The starting design was a 91-residue minibinder whose helices 1, 3 and 4 lay against a mostly helical, N-terminal stretch of the target, a bacterial lipid A biosynthesis acyltransferase.

Target sequence: MRDTLKKYKRMLRAYLIKGLVSLMTRLEVHAVPKLKRLLLKVFPIIFAREIQRARELLPTEFAEQSDRIIAGMAENQVMTLLEVFFYEKLLTADPDFVKIEGRENIDEALQRNRGLIILSGHFGNWEIMCYTLTKMGLPMHVLARAQAVDQMTEFMNSFREKRGAKVIMENTIPEALKLLAQNKTVGLLSDLNARERGYQVKFFGRAASFYSAPVLMAMRSKAPMIPAFAERQKNGRLLLRFEKPVEFKRGDSMCNNIQRYVDRYEAAYRRRPDLWCWFHERYEFASLGRTG

Starting binder sequence: MSKKVQKKFEKVLDALEAVLDTKGDKSDKSDKAKAQLKKYVNDLAKSPEGRKLAMLLVFFFEYFLGNLDEKQLEKMLKELMKMLDDDDDDD

Co-folded model of the target and the binder:
């Protein structure tokens, strides 16, 4: 493909995204069911290769449920996108749109006065946490990668900031440690492939590479790390669940401590495999990850 | 967005769903769905605000479904840039 053709495609995509954002923010909430149906019919056309990859990567324990899990995965991706655009209108129409469980885990963690680390993943509607934590008086500082920002990511970050979060893209670990020392809240997503920069651990029985950053941040700051997941319910509402802190052990290897937080992802994703995106290259490059 | 334009846009969404539901069907249902989609897109495009929505929908589908050559991409990009730059001036 010629460089000029690639340039025009990138620019057109950027302007189409800008137009779609403008359109979606102007629509009334009653458009959501129609948009959902349409997007779900377009999803297998656009993401056919990703759907096939998800079927290949799905753990064998889910084999008999694969059609349901793949359909739920698509629904969750579509609804999470729509909820980002319509969140304030959805809350106005239904004040109970987001319910909280495990609030006591947050309250207990805050008594330590060492900041708070929210550990989540690309599961259910992760984006809802920015607004919810702000309303709880705990505005989140979100760690994000500077290297992979495209036009959609820029718009997503703008929505996070409008909803009270602050996005940190440079020197993320040192900045997170400063914020935790100031008793602030830091949020991170550590469920994607860490490639050669990660450590080999087990995820659904297979070797996978995960980041050491959650372990390093928790141990160096002594901040409690709370796994948090916003689960999509059958009634269309979201349940934000805060779990008990992850307990790390100073005498254990990095891989063992990483396994402790990865086990929390595995438990949540086993309970709701329809809410995680199985087509990510989760297991590729696992052999490049560190083993100690 | 005006309520009138939003209602027309929602009719276009319904018609588009019908076209997708009959994809690969060589019956009268497929022909009727495509004709109804054209009707509602044209009706939406009668106002300036609706025309912008119709153009976004058309360009969205051409981008994802099309084997667009360089000239087609350049033309679509220029039209989209012009439309969105005018929106920046309205606020």
């Amino acid at each position: 493909m010629r460089d000029t053709l690639k340039k025009y495609k990138r620019m057109l995509r950027a302007y189409l995204i800008k137009g779609l954002v403008s359109l979606m923010t102007r629509l009334e909430v009653h458009a959501v069911p129609k948009l959902k149906r349409l997007l779900l019919k377009v999803f297998p056309i656009i993401f056919a290769r990703e759907i096939q990859r998800a079927r290949e990567l799905l753990p064998t324990e889910f084999a008999e449920q694969s059609d349901r899990i793949i359909a739920g995965m698509a629904e969750n991706q579509v609804m999470t996108l729509l909820e980002v655009f319509f969140y304030e209108k959805l809350l106005t129409a239904d004040p109970d749109f987001v319910k909280i469980e495990g609030r006591e885990n947050i309250d207990e963690a805050l008594q330590r006065n060492r900041g708070l680390i929210i550990l989540s993943g690309h599961f259910g509607n992760w984006e809802i946490m920015c607004y919810t934590l702000t309303k709880m008086g705990l505005p989140m500082h979100v760690l994000a990668r500077a290297q992979a920002v495209d036009q959609m990511t820029e718009f997503m970050n703008s929505f996070r900031e409008k909803r009270g979060a602050k996005v940190i893209m440079e020197n993320t670990i040192p900045e997170a440690l400063k914020l935790l020392a100031q008793n602030k809240t830091v949020g991170l997503l550590s469920d994607l492939n860490a490639r050669e920069r990660g450590y080999q651990v087990k995820f659904f029985g297979r070797a996978a590479s995960f980041y050491s950053a959650p372990v390093l941040m928790a141990m160096r700051s002594k901040a409690p790390m709370i796994p948090a997941f916003a689960e999509r319910q059958k009634n269309g509402r979201l349940l934000l669940r805060f779990e008990k802190p992850v307990e790390f052990k100073r005498g254990d290897s990095m891989c063992n401590n990483i396994q402790r937080y990865v086990d929390r992802y595995e438990a949540a994703y086993r309970r709701r495999p329809d809410l995680w995106c199985w087509f990510h290259e989760r297991y590729e490059f696992a052999s490049l990850g560190r083993t100690g | 967005m005006s309520k009138k334009v939003q209602k027309k846009f929602e009719k276009v969404l319904d018609a588009l769903e019908a076209v997708l539901d009959t994809k690969g069907d060589k019956s009268d249902k497929s022909d009727k769905a495509k004709a109804q989609l054209k009707k509602y897109v044209n009706d939406l495009a009668k106002s300036p605000e609706g025309r912008k929505l119709a153009m976004l929908l058309v360009f969205f589908f051409e981008y994802f479904l099309g084997n667009l050559d360089e000239k087609q991409l350049e033309k679509m990009l220029k039209e989209l840039m012009k439309m969105l730059d005018d929106d920046d001036d309205d606020d």

Helix 1 combined hydrophobic contacts with salt bridges to target K34, R37 and K41. Helix 3 covered a largely nonpolar surface, and helix 4 ran along target Y8 and Y15. All structures and effects on binding here were predicted computationally, not measured.

## Variant 1: L13Y

In the modelled complex, L13Y bound far less favorably than the parent sequence, at this point the starting design. The helix 1 leucine had rested on target L35. Tyrosine met target K34 instead, and binder Q6 lost its hydrogen bond to the backbone of target E28. The larger ring probably fitted poorly and disturbed the helix's seating.

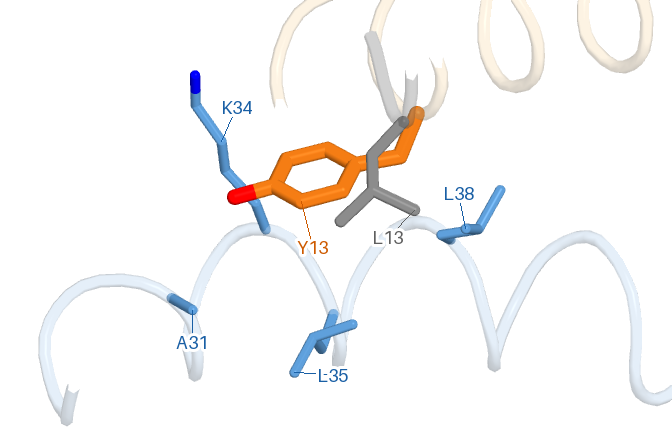
L13Y beside target A31, K34, L35 and L38, with the old side chain gray, the new one orange and target residues blue. In every panel, a dashed line is a polar contact in that particular model; the text goes by what most predictions agree on, which may be fewer bonds.

## Variant 2: L84V

The predicted effect of L84V was roughly neutral. In helix 4, the shorter valine kept target Y15 and K18 but no longer reached G19, while binder D87 gained a salt bridge to target R26. These changes may have offset each other, and leucine stayed.

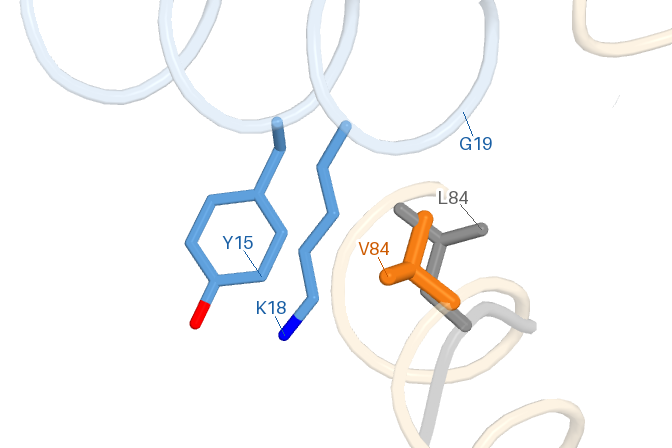
L84V beside target Y15, K18 and G19.

## Variant 3: F60L+Y63K

Compared with the parent sequence, F60L+Y63K was predicted to bind more weakly. In helix 3, F60 had contacted target L20, while Y63 lay across target K9, L12, R13 and L16 and hydrogen-bonded to R13. The new leucine only grazed target L16, and lysine found no lasting partner. Losing broad aromatic surfaces is a plausible cause, though neither mutation was tested alone.

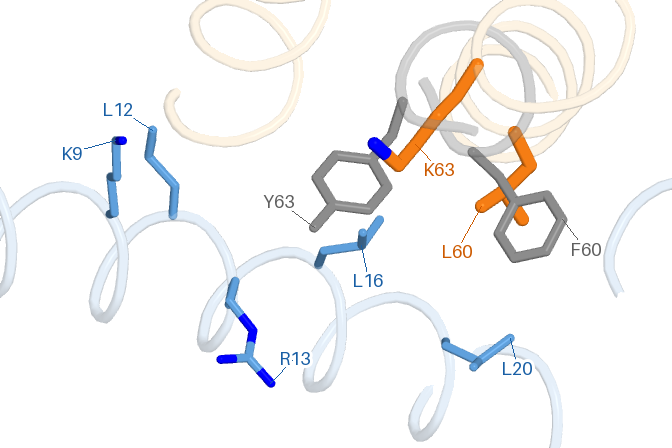
F60L+Y63K near target K9, L12, R13, L16 and L20.

## Variant 4: L56E

With L56E, computed binding was far worse. The helix 3 leucine had covered target G19, whereas glutamate formed a salt bridge with target R26. However, binder K52 now sat near that same positive residue, and binder Q6 and Y63 lost their hydrogen bonds to the target. The salt bridge apparently could not repay the cost of putting charge into a nonpolar patch.

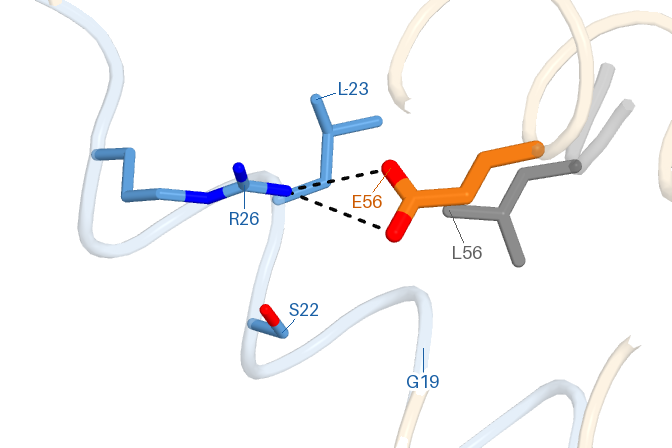
L56E near target G19, S22, L23 and R26.

## Variant 5: L53S+E79Q

L53S+E79Q pushed predicted binding upward and became the parent sequence. In helix 3, serine gave up most of leucine's contact with target L23, which binder L56 now reached. Binder E10 gained target A31, while binder D88 lost its salt bridge to target K18. Position 79 in helix 4 had no stable target contact before or after. The smaller serine may have let its neighbors settle, but an indirect effect of E79Q remains possible.

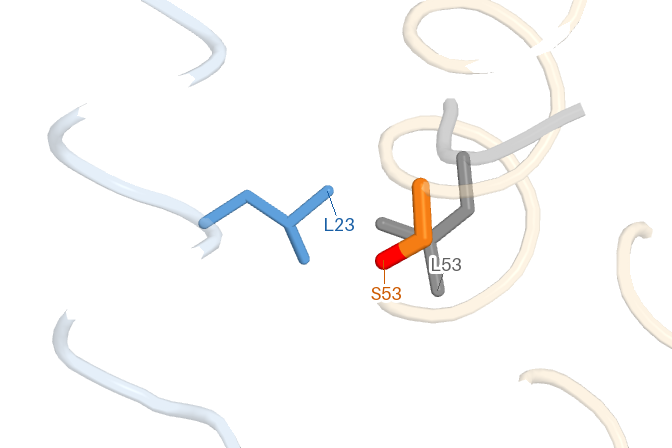
L53S beside target L23.

## Variant 6: M81K

In the modelled complex, M81K bound more favorably than the parent sequence and was carried forward. Both side chains leaned from helix 4 onto target Y15, so the contacts do not explain the gain. Lysine can offer an aromatic ring both a hydrocarbon stem and a positive charge, but whether that mattered here is uncertain.

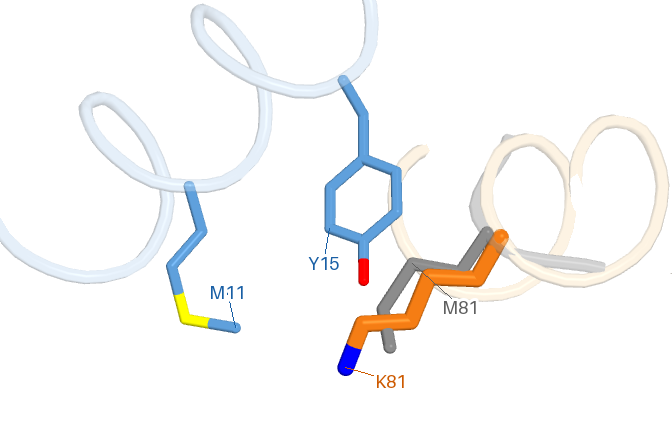
M81K beside target M11 and Y15.

## Variant 7: L13I+L16K+L56A+F61L

The predicted effect of L13I+L16K+L56A+F61L was strongly unfavorable. In the parent sequence, L13 and L16 in helix 1 had met target K34, L35 and L38, while L56 and F61 in helix 3 covered target G19, L23, L38 and V42. The variant could not be placed reliably, so its contacts are unknown. Reshaping, charging and shrinking hydrophobic side chains together may have undermined the fit of both helices.

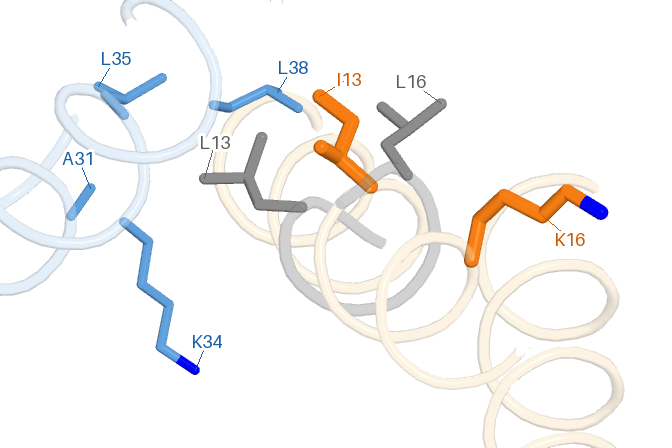
L13I+L16K laid onto the parent sequence's pose, near target A31, K34, L35 and L38.

## Variant 8: L16M+E17V+K23R+F64V

Against the parent sequence, L16M+E17V+K23R+F64V was predicted to bind more tightly, and all four mutations were kept. In helix 1, M16 retained target L38. V17 gave up glutamate's salt bridges to target R37 and K41 but still touched both and added L38. In the following loop, R23 settled against target I45, which lysine had only brushed.

In helix 3, V64 reached target V42, I45 and I46, where phenylalanine had met only I46. Binder F60 gained target V42, while binder F61 lost target L38 and V42. A closer nonpolar fit may have outweighed the lost salt bridges, though no single mutation can take the credit.

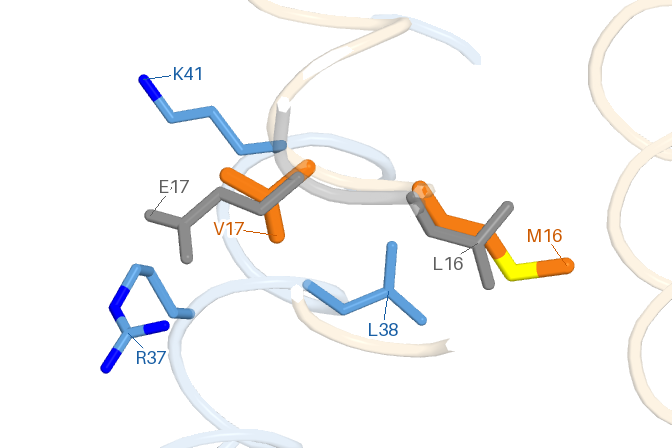
L16M+E17V beside target R37, L38 and K41.

## Variant 9: E74K+K81M

With E74K+K81M, computed binding was essentially unaffected, and the parent sequence stayed. These helix 4 positions still met target Y8 and Y15, respectively, although binder E70 lost target T4. Undoing the earlier M81K thus carried no clear cost in this combination, which the contacts do not explain.

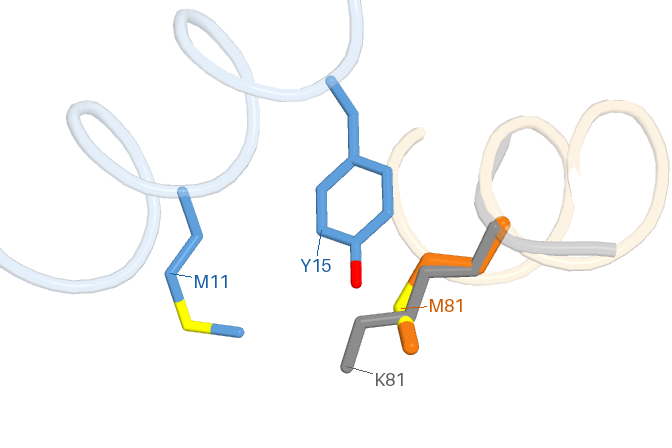
K81M beside target M11 and Y15.

## Variant 10: F9M+F59M+E74F+L80I

F9M+F59M+E74F+L80I pushed predicted binding downward. Each position kept its target partners: L23 and L27 for position 9 in helix 1, marginally L16 for 59 in helix 3, and, in helix 4, Y8 for 74 and Y15 and L16 for 80. Among shifts elsewhere, binder Y63 lost its hydrogen bond to target R13, and binder S53 left target L23. Small changes in fit may have accumulated, but no culprit stands out.

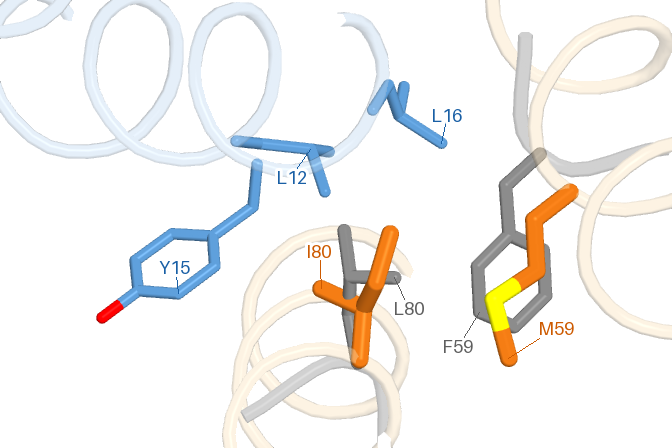
F59M+L80I near target L12, Y15 and L16.

## Variant 11: M16N+F60Y

In the modelled complex, M16N+F60Y bound less favorably than the parent sequence. Asparagine in helix 1 still touched target L38, while tyrosine in helix 3 kept target L20 but lost V42. The hydrogen bond from binder Y63 to target R13 also disappeared. Both mutations brought polar groups to hydrophobic surfaces, where shedding their water was probably costly.

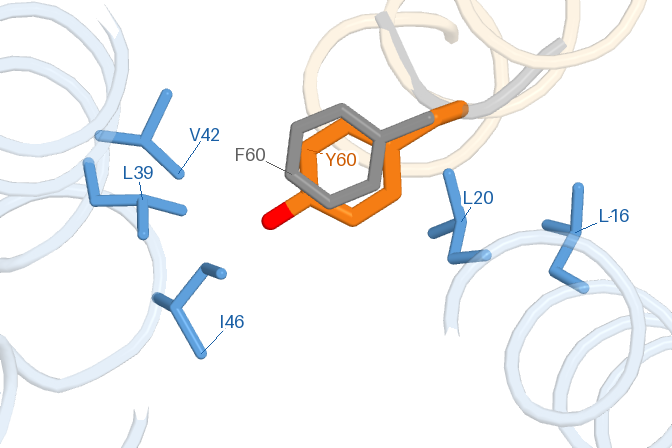
F60Y among target L16, L20, L39, V42 and I46.

## Variant 12: L56I

The predicted effect of L56I was about nil, and leucine stayed. Isoleucine preserved helix 3's contacts with target G19 and L23 and added L20, while binder S53 lost target L23. Set beside L56E, this suggests that nonpolar character mattered more here than exact branching.

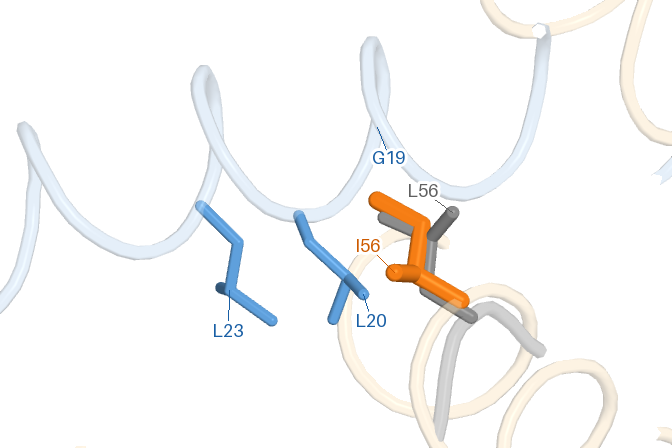
L56I beside target G19, L20 and L23.

## Variant 13: F9I+Y63F

F9I+Y63F and the parent sequence were predicted to bind about equally, so neither mutation was kept. Isoleucine in helix 1 retained target L27 but lost L23. Phenylalanine in helix 3 could not hydrogen-bond to target R13, yet still covered target L12, R13 and L16 and added K9. The ring at 63 therefore seems more important than its hydroxyl.

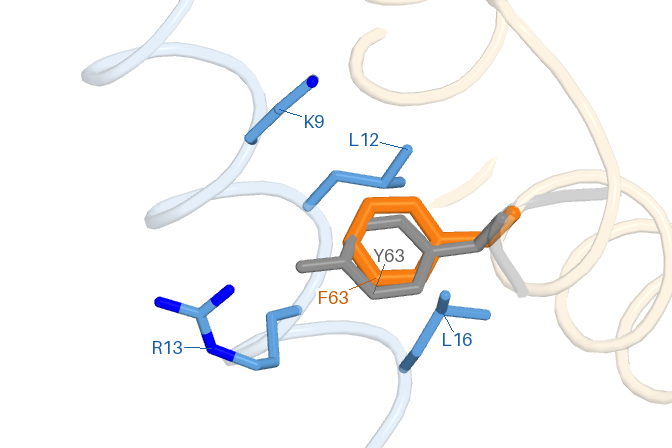
Y63F beside target K9, L12, R13 and L16.

## Variant 14: V64I+L65I

With V64I+L65I, computed binding was largely unchanged, and the parent sequence stood. In helix 3, I64 met the same target V42, I45 and I46 as valine had, and position 65 still only skimmed target I45. This patch apparently accepted either β-branched side chain at 64.

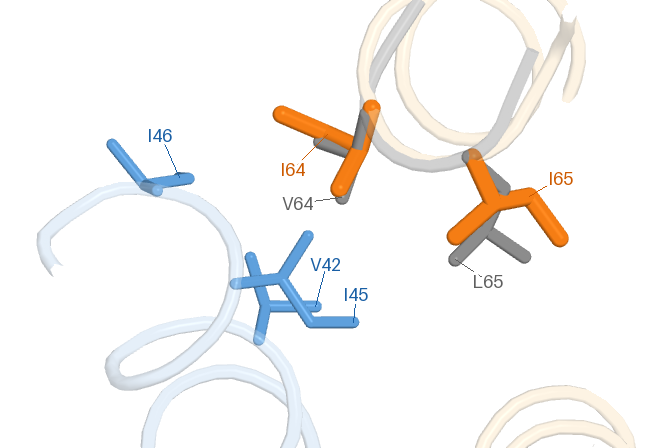
V64I+L65I beside target V42, I45 and I46.

## Variant 15: L56K+Y63R+V64G+E74K

L56K+Y63R+V64G+E74K drove predicted binding sharply downward. K56 exchanged leucine's contacts with target G19 and L23 for a hydrogen bond to target S22, close to the like charge of target R26. R63 and G64 no longer engaged the target consistently, whereas K74 in helix 4 kept target Y8. Stripping helix 3 of much of its hydrophobic face was the likeliest cause, and glycine may also have destabilized the helix.

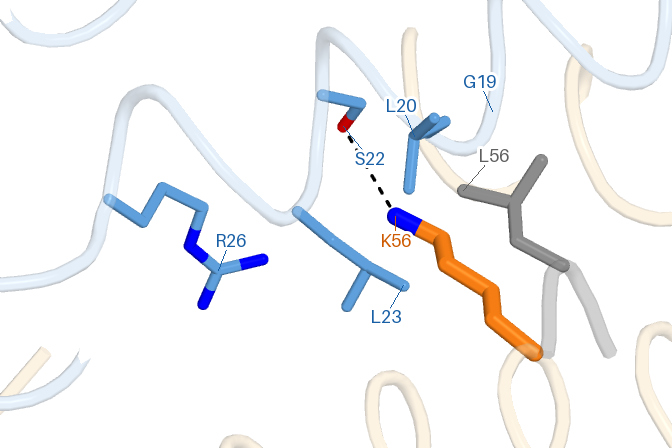
L56K near target G19, L20, S22, L23 and R26.

## The resulting design

The best design was variant 8, carrying L16M+E17V+K23R+L53S+F64V+E79Q+M81K relative to the start. It was predicted to bind far better than the starting design, with a confidently modelled interface.

Final binder sequence: MSKKVQKKFEKVLDAMVAVLDTRGDKSDKSDKAKAQLKKYVNDLAKSPEGRKSAMLLVFFFEYVLGNLDEKQLEKMLKQLKKMLDDDDDDD

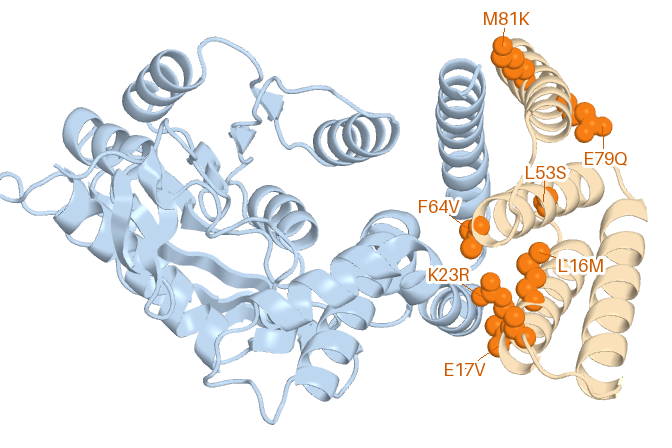
The final complex, with the target pale blue, the binder pale orange and side chains that differ from the start as orange spheres.

The predictions favor a hydrophobic face on binder helix 3: leucine or isoleucine at 56 over target G19 and L23, phenylalanine at 60 against target L20 and V42, an aromatic ring at 63 across target L12, R13 and L16, and valine or isoleucine at 64 against target V42, I45 and I46. Position 53 can be as small as serine.

On helix 1, they favor leucine at 13 and nonpolar side chains at 16 and 17 around target L35 and L38, with binder D14 and D21 pairing with nearby positive target residues. In the best design, loop residue R23 met target I45, and helix 4 laid L73, L77, L80, K81 and L84 along the target helix bearing Y8 and Y15.

The predictions argue against a bulky ring at binder position 13, charge at 56 or 63, polar groups at 16 or 60, and glycine at 64, although only the warnings for 13 and 56 rest on single mutations. Overall, they favor well-fitted nonpolar contact over a salt bridge or hydrogen bond gained at its expense.